# A nanobody against DELTA-miturgitoxin-Cp3a

Charged side chains prefer water or a partner of opposite charge, while aromatic and aliphatic ones prefer to be buried. This site on the spider toxin DELTA-miturgitoxin-Cp3a, from Cheiracanthium punctorium, presents both kinds, and a binder has to accommodate them with a single set of loops.

The target sequence, possibly one domain of the toxin: TCVPRDGDCTENRKACCRSKIFQDRCQCRKVSQDKVACSCKQPYWLMKIEEILGDIPEKPKPVEGKCVKKHHDCSQRKNDCCPGSMENYTCKCYNTLEEGAKESEICGCVSKADHQILAQGFRYVKRLHDL

The starting binder, a 123-residue nanobody: EVQLLESGGGEVQPGGSLRLSCAASGFIVLFALMSWYRQAPGKQREWVSTIAFFRDPTYAESVKGRFTISRDNAKNTLYLQMSSLRAEDTAVYYCAKRADDNPDDVNDEYDYWGQGTLVTVKP

Co-folded model of the target and the binder:
Amino acid sequence: TCVPRDGDCTENRKACCRSKIFQDRCQCRKVSQDKVACSCKQPYWLMKIEEILGDIPEKPKPVEGKCVKKHHDCSQRKNDCCPGSMENYTCKCYNTLEEGAKESEICGCVSKADHQILAQGFRYVKRLHDL
Amino acid sequence: EVQLLESGGGEVQPGGSLRLSCAASGFIVLFALMSWYRQAPGKQREWVSTIAFFRDPTYAESVKGRFTISRDNAKNTLYLQMSSLRAEDTAVYYCAKRADDNPDDVNDEYDYWGQGTLVTVKP
């Protein structure tokens, strides 16, 4: 059987489980000068997409301040993303495929760099699902 | 099956420019951690540059400011633009795909290599 997410793959670097869309990757860390420990993780690009999107609620929540913080749900306030110190954040919306639920739209305050990654990532995930 | 095919090498005068290409199949270049390496005659293989998803490219100190790694996602191709070439840049250049895709891990295992393309900078 395949090695599940977070399972030890040190002695079998190709044994990580495959989802319908992705192959989990065996990622290794140095634990001493001569020893490496490896565990199965989701692909890095998917991890970055999830990190950028954060924990966006299924339902809009009341805004706690004058503006919507980066990576927070902006569905009800599409022009109210907080300004960043180094980057401008704007509200961008993406379609998702949720297990056990109909496709839904997620909107978050994202930078231009965030958007480029998310748009490409969602495009590839959608294509893999349509197969 | 994964395949990597380098091209674009050749002979050039000092100060000249070349663009190397690495056409890839069997995986998506946008999401991969890919590097260029080079090996001069009689020398150990040397890391040149690395590109990964959603990260700035990195470069060996000896090529910073002169070489640029990039990719064309529509063509699934990795590039190395070389400029201000010097005699010490003479080497066979290889593109390589790392086994992992996370630039923050210490894993340095590359699971696929191209056959290489020769760059000669005349004395």

Structures and binding outcomes are all computed, reflecting a prediction of each variant's interface rather than a measurement. Residues are numbered sequentially along each chain, not by an antibody scheme. Each trial mutates the binding loops (CDRs) of the best design so far and is compared with that design.

## CDR2, CDR3 and the target's strands

Trial 1. Should F54L and A99E be adopted, the target is predicted to be held far more tightly. The starting binder has no reliable placement, but now Leu54 in CDR2 rests against target Lys48 and Ile117, and Glu99 in CDR3 forms a salt bridge with target Arg25. Charge pairing and a smaller hydrophobic side chain may both contribute. Both mutations are kept.

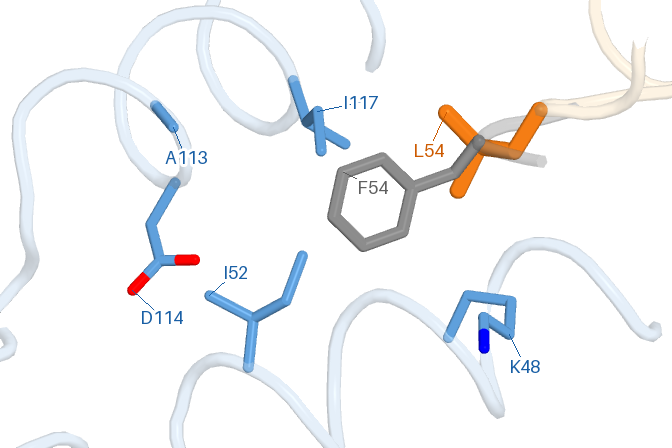
F54L near target Lys48 and Ile117, with the old side chain gray, the new one orange and target residues blue. Here and below, any dashes link polar atoms that lie close in one sampled model; the discussion ignores those that don't recur across predictions.

Trial 2. N107Y with D111Q appears highly detrimental to predicted binding. Beforehand, binder Asn107 touches target Cys28 and Asp111 pairs with target Arg13; afterwards, the binder cannot be placed reliably. The lost charge, the bulky tyrosine or both could be responsible. Neither is kept.

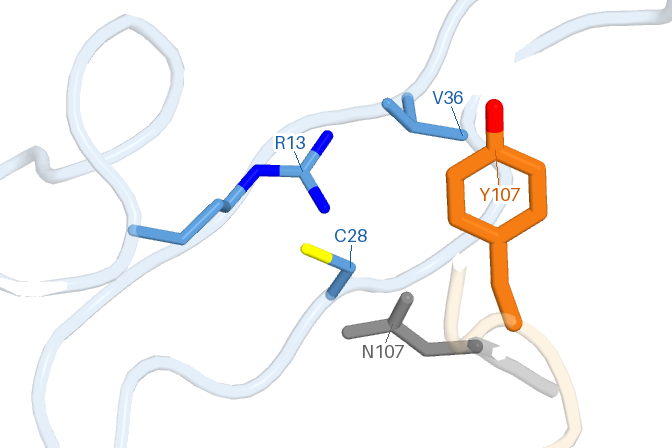
N107Y with target Arg13, Cys28 and Val36.

Trial 3. Computed affinity following A52S and V106I turns out lower. Binder position 52 makes no stable contact either way, while Ile106 extends valine's contact with target Lys30 to Arg29 and Val36. Elsewhere, binder Phe53 leaves target Tyr44 and binder Asp101 leaves target Arg25, which may outweigh the added packing. The pair is dropped.

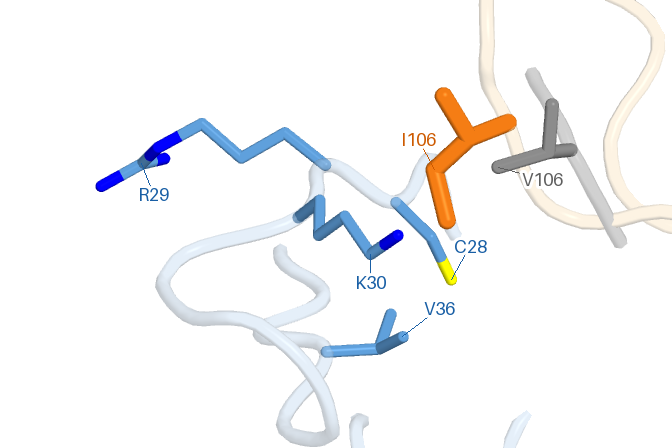
V106I with target Arg29, Lys30 and Val36.

Trial 4. The R98S and V106I changes seem to do little to predicted binding. Binder Arg98 has no stable partner, whereas Ser98 hydrogen-bonds to target Arg13, and Ile106 again reaches target Val36. These extra contacts bring no clear benefit, so the trial 1 design stays.

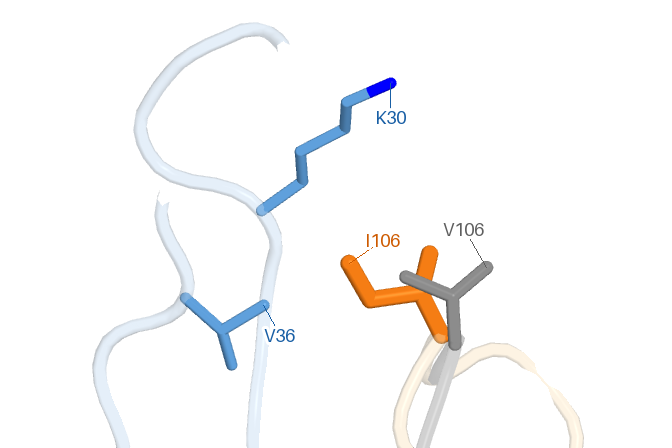
V106I with target Lys30 and Val36.

## CDR1 and the middle of CDR3

Trial 5. Following F27Y and D101F, the target is expected to be bound less well than by the best design so far. Tyr27 in CDR1 gains a contact with target Tyr124. However, binder Asp101 lies against target Arg25 and Tyr44 and hydrogen-bonds to Gln27 and the Tyr44 backbone, while Phe101 only grazes Tyr44 and the binder shifts. A phenyl ring cannot replace those hydrogen bonds, a plausible reason for the loss. Neither mutation is kept.

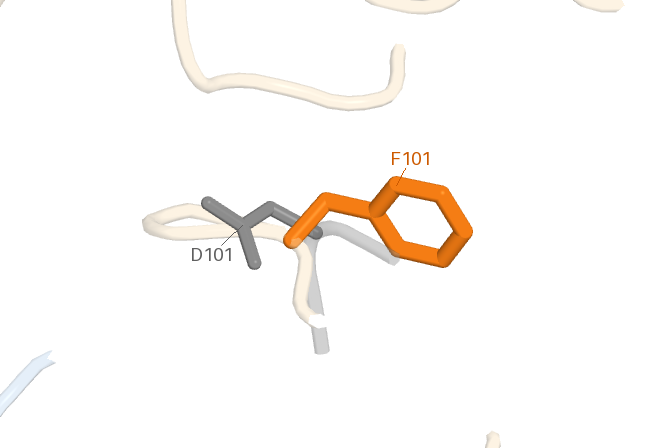
D101F, with the old binder laid onto the new pose and no target residue near enough to draw.

Trial 6. The I28P and V106I variant is modelled as engaging the target more strongly than the best design so far. The binder repositions, and its residue 28 trades target Leu128 for Tyr124. Ile106 lies against target Cys28, Arg29 and Val36, with a backbone-to-backbone hydrogen bond to Cys28. Since V106I brings no gain in its earlier pairings, proline may matter here, perhaps by restricting CDR1, though the two could act together. Both are carried forward.

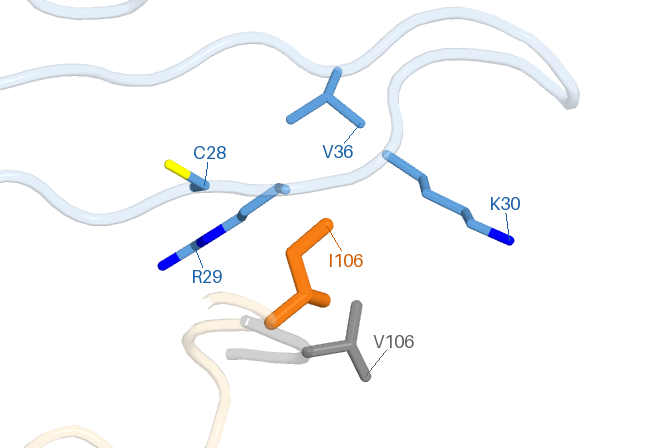
V106I with target Cys28, Arg29, Lys30 and Val36.

Trial 7. Should N102D and D105S be adopted, the predicted hold on the target is slightly tighter. Binder Asp102 stays against target Gln27 and Tyr44, exchanging a hydrogen bond to Gln27 for a salt bridge with Arg29. Ser105 preserves aspartate's contact with target Gln27 and its hydrogen bond to the Cys28 backbone, so that role seems to need no charge. Binder Phe31 also gains target Ile49 and Tyr124, and binder Asp111 pairs with target Lys14. Both mutations are kept.

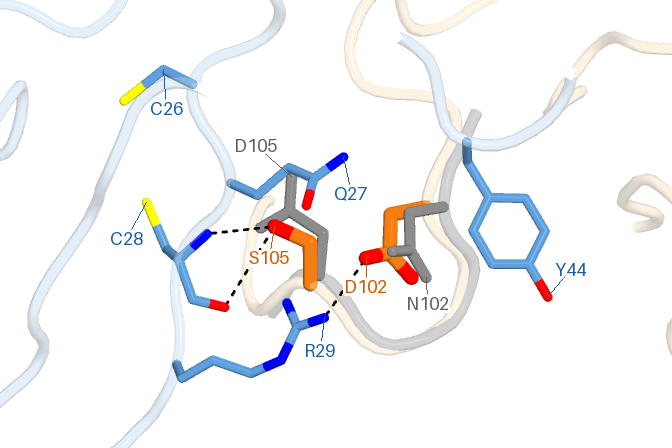
N102D and D105S with target Gln27, Cys28, Arg29 and Tyr44.

Trial 8. I106E with D108E appears detrimental to modelled binding. Glu106 still touches target Lys30 but loses isoleucine's contact with Arg29 and backbone bond to Cys28. Binder position 108 has no stable partner in either form. Despite the nearby positive charges, position 106 seems better suited to hydrophobic packing along the stems of those side chains. The pair is dropped.

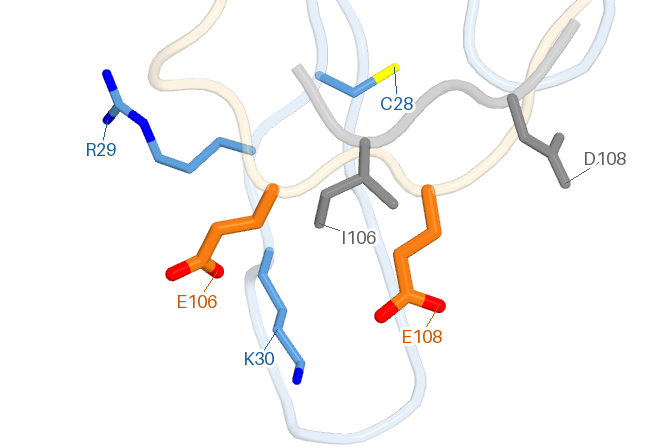
I106E and D108E with target Cys28, Arg29 and Lys30.

## The target's helices and Arg25

Trial 9. Predicted affinity following L54Y and E99Q turns out lower. Tyr54 keeps target Lys48, adds Ile52 and Ile117, and hydrogen-bonds to Asp114. Gln99 bonds to the target backbone at Arg13, Asp24 and Cys26 but cannot form glutamate's salt bridge with Arg25. The missing charge may be the cost, as may binder Phe31 losing target Ile49 and Gln120. Neither mutation is kept.

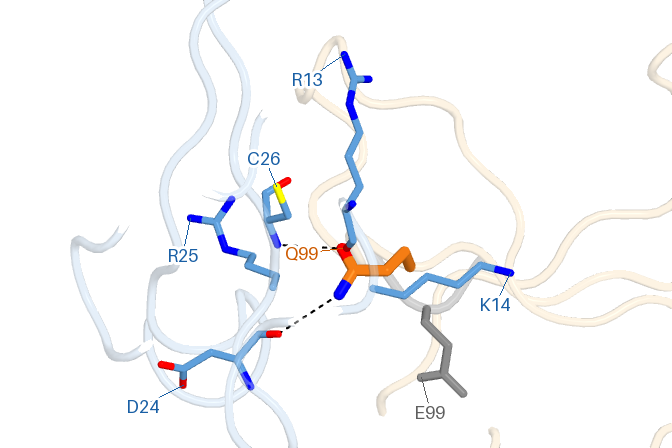
E99Q with target Arg13, Asp24, Arg25 and Cys26.

Trial 10. The P28F and L54F changes seem to hurt predicted binding greatly. Binder Pro28 and Leu54 rest on target Tyr124 and Lys48 respectively, but with two phenylalanines no dependable pose emerges. The starting binder also has Phe54 and lacks one, which casts suspicion on that residue without clearing Phe28. Both are discarded.

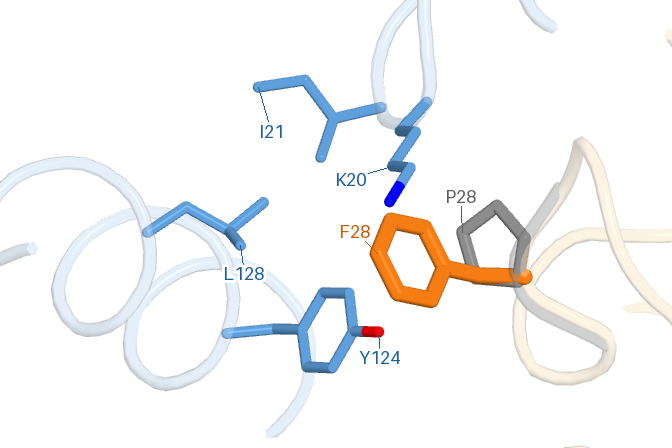
P28F, with the old binder laid onto the new pose, near target Lys20, Ile21, Tyr124 and Leu128.

Trial 11. Following F31W and D100F, the target is expected to be bound far less well. Binder Phe31 sits among target Trp45, Ile49, Gln120, Gly121 and Tyr124. Trp31 loses Trp45 and Gln120 while reaching Lys48, Ile52, Ile117 and Leu118 on the target. Phe100 spreads from aspartate's partner, target Gln27, to Arg25, Cys26 and Lys41. The binder shifts, and its Phe53 and Leu54 lose target Trp45 and Lys48 respectively, suggesting that the larger rings displace a better fit. Neither is kept.

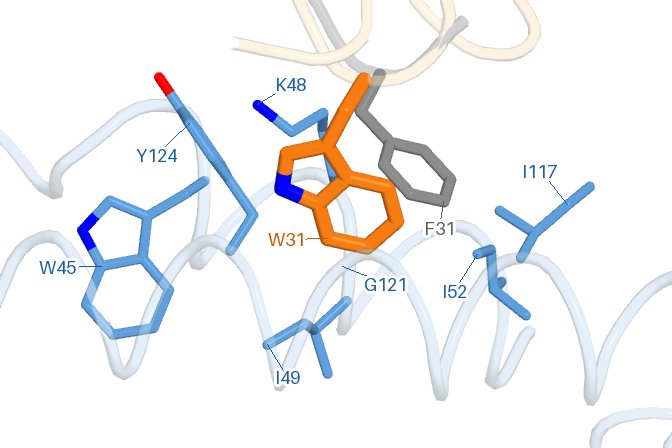
F31W, with the old binder laid onto the new pose, among target Trp45, Lys48, Ile49, Ile117 and Tyr124.

Trial 12. The E99D and I106W variant is predicted to engage the target about as strongly as the best design so far. Asp99 retains the backbone hydrogen bond to target Arg25 but not the salt bridge. Trp106 preserves isoleucine's contacts and backbone bond and adds target Val36. Either both mutations are tolerated or their effects cancel, and the trial 7 design stays.

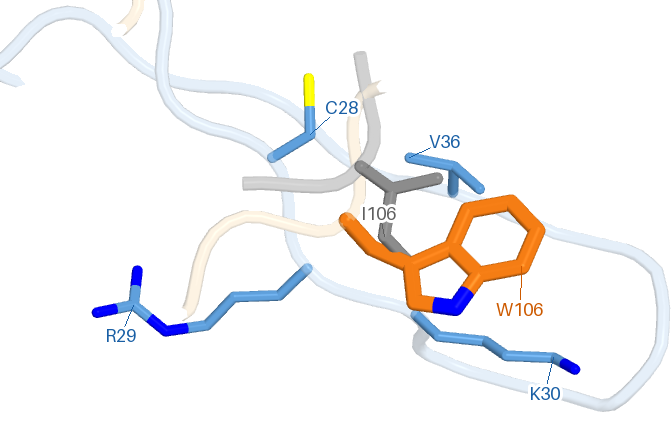
I106W with target Cys28, Arg29, Lys30 and Val36.

Trial 13. Should F53V and R55W be adopted, the target is predicted to be held far more weakly. Binder Phe53 spans target Trp45, Lys48 and Ile117, whereas Val53 reaches only Tyr44 and Trp45. Binder Arg55 brushes target Tyr44, and Trp55 finds no stable partner. Losing the ring that bridges the helices is a likely explanation, although it is not tested alone. Both are discarded.

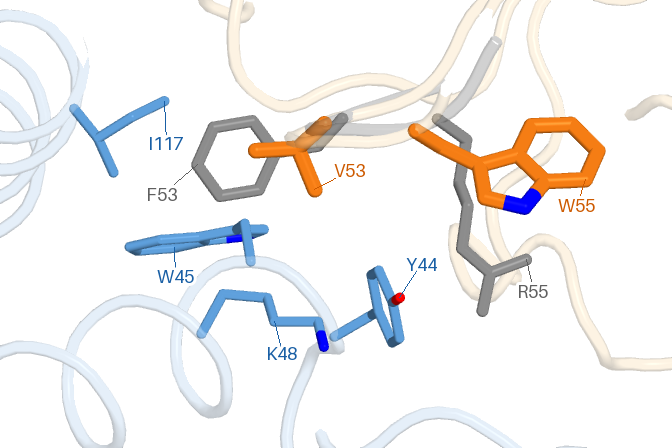
F53V and R55W with target Tyr44, Trp45, Lys48 and Ile117.

## Around target Gln27, Tyr44 and Tyr124

Trial 14. D101W with S105W appears detrimental to computed binding. Binder Asp101 hydrogen-bonds to the target backbone at Tyr44 and Trp45, and Ser105 does so at Cys28. In a shifted pose, Trp101 bonds to target Gln27 and lies against residues including Phe22 and Pro43, while Trp105 covers a patch including target Cys28, Arg29 and Lys41. Broad packing seems a poor substitute for short polar groups that reach the backbone. Neither is kept.

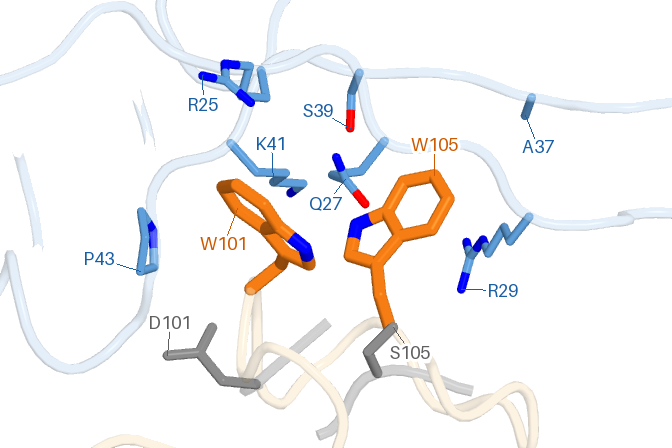
D101W and S105W, with the old binder laid onto the new pose, near target Arg25, Gln27, Arg29, Lys41 and Pro43.

Trial 15. Modelled affinity following P28I and E99A turns out far lower. Ile28 keeps target Tyr124 and adds Leu128. Ala99 gives up both the salt bridge and the backbone bond to target Arg25, bonding through its backbone to Arg18 instead. Binder Phe31 also loses much of its helical packing. Both mutations restore starting residues, so their shares in the loss cannot be separated, and neither is adopted.

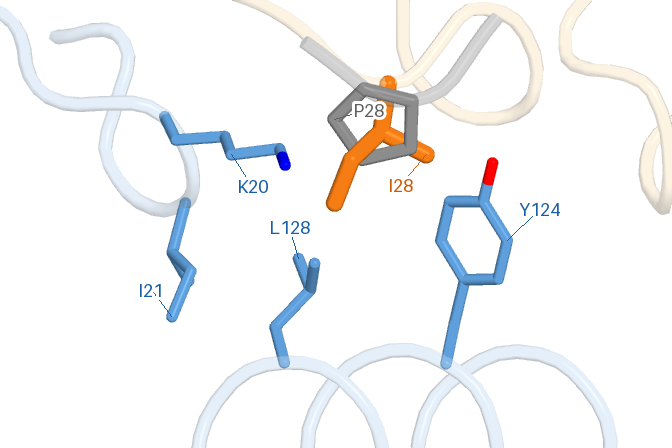
P28I, with the old binder laid onto the new pose, near target Tyr124 and Leu128.

Trial 16. The D100V and S105F changes seem to hurt predicted binding. Val100 touches target Gln27 just as aspartate does. Phe105 lies against target Gln27 and Arg29 but lacks serine's hydrogen bond to the Cys28 backbone. Binder Asn107 picks up bonds to that strand, apparently without making up for this or for binder Phe31 losing target Ile49 and Tyr124. The pair is dropped.

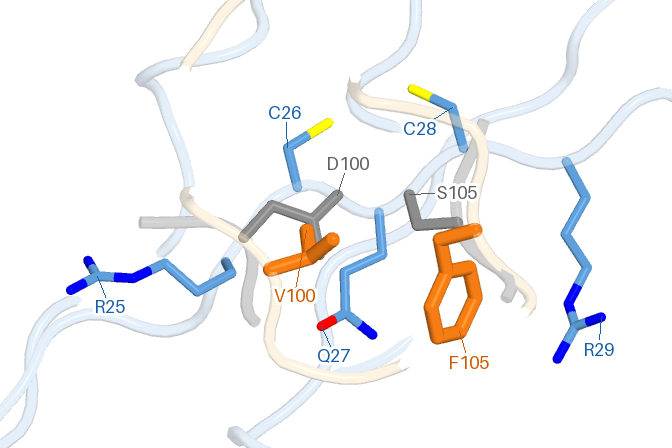
S105F and D100V with target Gln27, Cys28 and Arg29.

Trial 17. Following D101W and P103I, the target is expected to be bound far less well. Binder Asp101 and Pro103 both rest on target Tyr44, and the variant has no reliable placement. Every trial replacing Asp101 fares worse, consistent with its hydrogen bonds mattering, and removing proline may also loosen the loop. Neither mutation is kept.

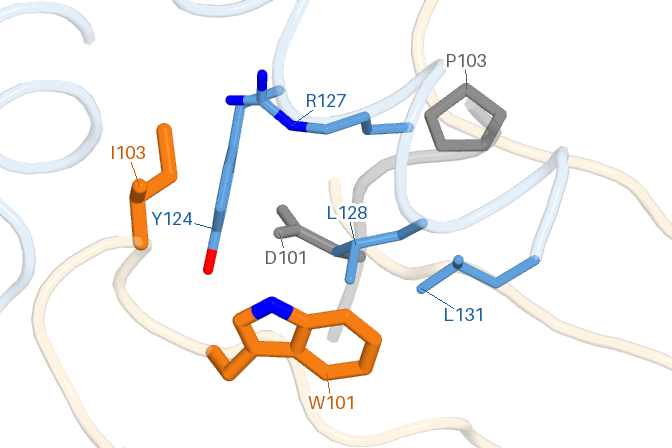
D101W and P103I, with the old binder laid onto the new pose, near target Tyr124, Arg127, Leu128 and Leu131.

Trial 18. The P28Q and F31V variant is modelled as engaging the target far less strongly than the best design so far. Gln28 still meets target Tyr124, but Val31 retains only target Trp45 from phenylalanine's partners. Valine is probably too short to span the helices, though losing proline's rigidity may contribute. Both are discarded.

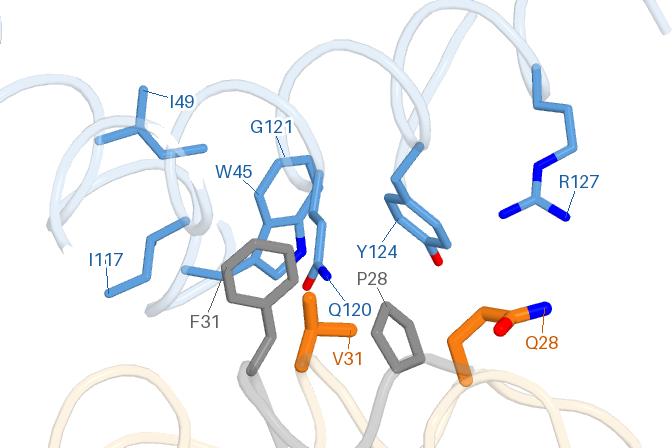
F31V and P28Q with target Trp45, Ile49, Gln120, Gly121 and Tyr124.

Trial 19. Should F27V and D102T be adopted, the target is predicted to be held about equally tightly. Val27 settles against target Tyr124, which Phe27 only skims. Thr102 stays on target Gln27 and Tyr44, replacing the Arg29 salt bridge with a hydrogen bond to Gln27. That bridge also disappears without net cost in trial 12, so it seems dispensable. The mutations are not carried forward.

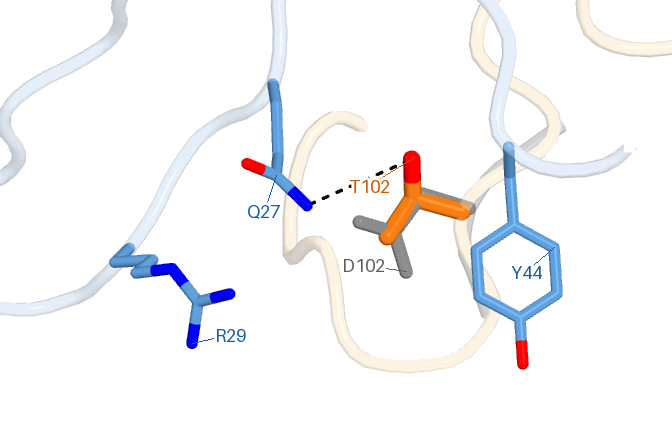
D102T with target Gln27, Arg29 and Tyr44.

## The whole interface

The best design overall comes from trial 7 and carries I28P, F54L, A99E, N102D, D105S and V106I. It is predicted to bind far better than the start, with moderate confidence in the modelled interface.

Its sequence: EVQLLESGGGEVQPGGSLRLSCAASGFPVLFALMSWYRQAPGKQREWVSTIAFLRDPTYAESVKGRFTISRDNAKNTLYLQMSSLRAEDTAVYYCAKREDDDPDSINDEYDYWGQGTLVTVKP

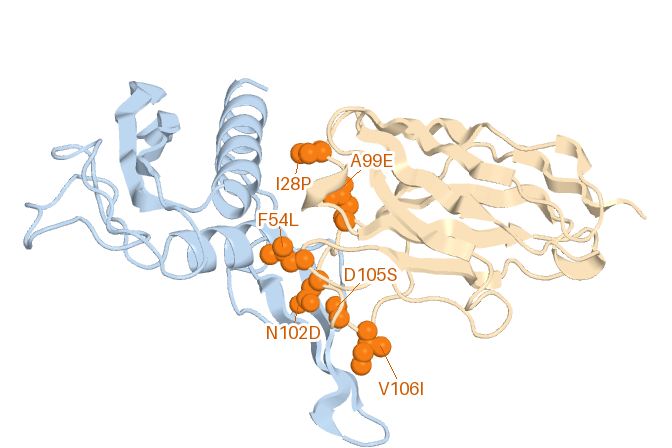
The final complex, with the target pale blue, the binder pale orange and side chains that differ from the start as orange spheres.

Because mutations come in pairs, preferences at single positions are inferences. Against the target's helices, the predictions favor phenylalanine at binder positions 31 and 53, both touching target Trp45 and reaching across to the helix bearing Ile117 and Tyr124. Binder Pro28 on target Tyr124 and binder Leu54 on target Lys48 support them.

In CDR3, they favor an acidic residue at 99 facing target Arg25, aspartate at 101 bonding to the target backbone at Tyr44 and Trp45, proline at 103, and aspartate at 111 near target Lys14. Position 105 suits a small hydrogen-bonding side chain, and 106 a hydrophobic one that preserves the backbone bond to target Cys28. Position 102 accepts a small polar residue, charged or neutral.

The predictions disfavor enlarging or shrinking binder Phe31, shrinking Phe53, placing aromatic rings at 54, 101 or 105, neutralizing 99, or putting glutamate at 106. Above all, they favor preserving the aromatic fit on the helices and the backbone hydrogen bonds together over adding bulk that merely touches more of the target.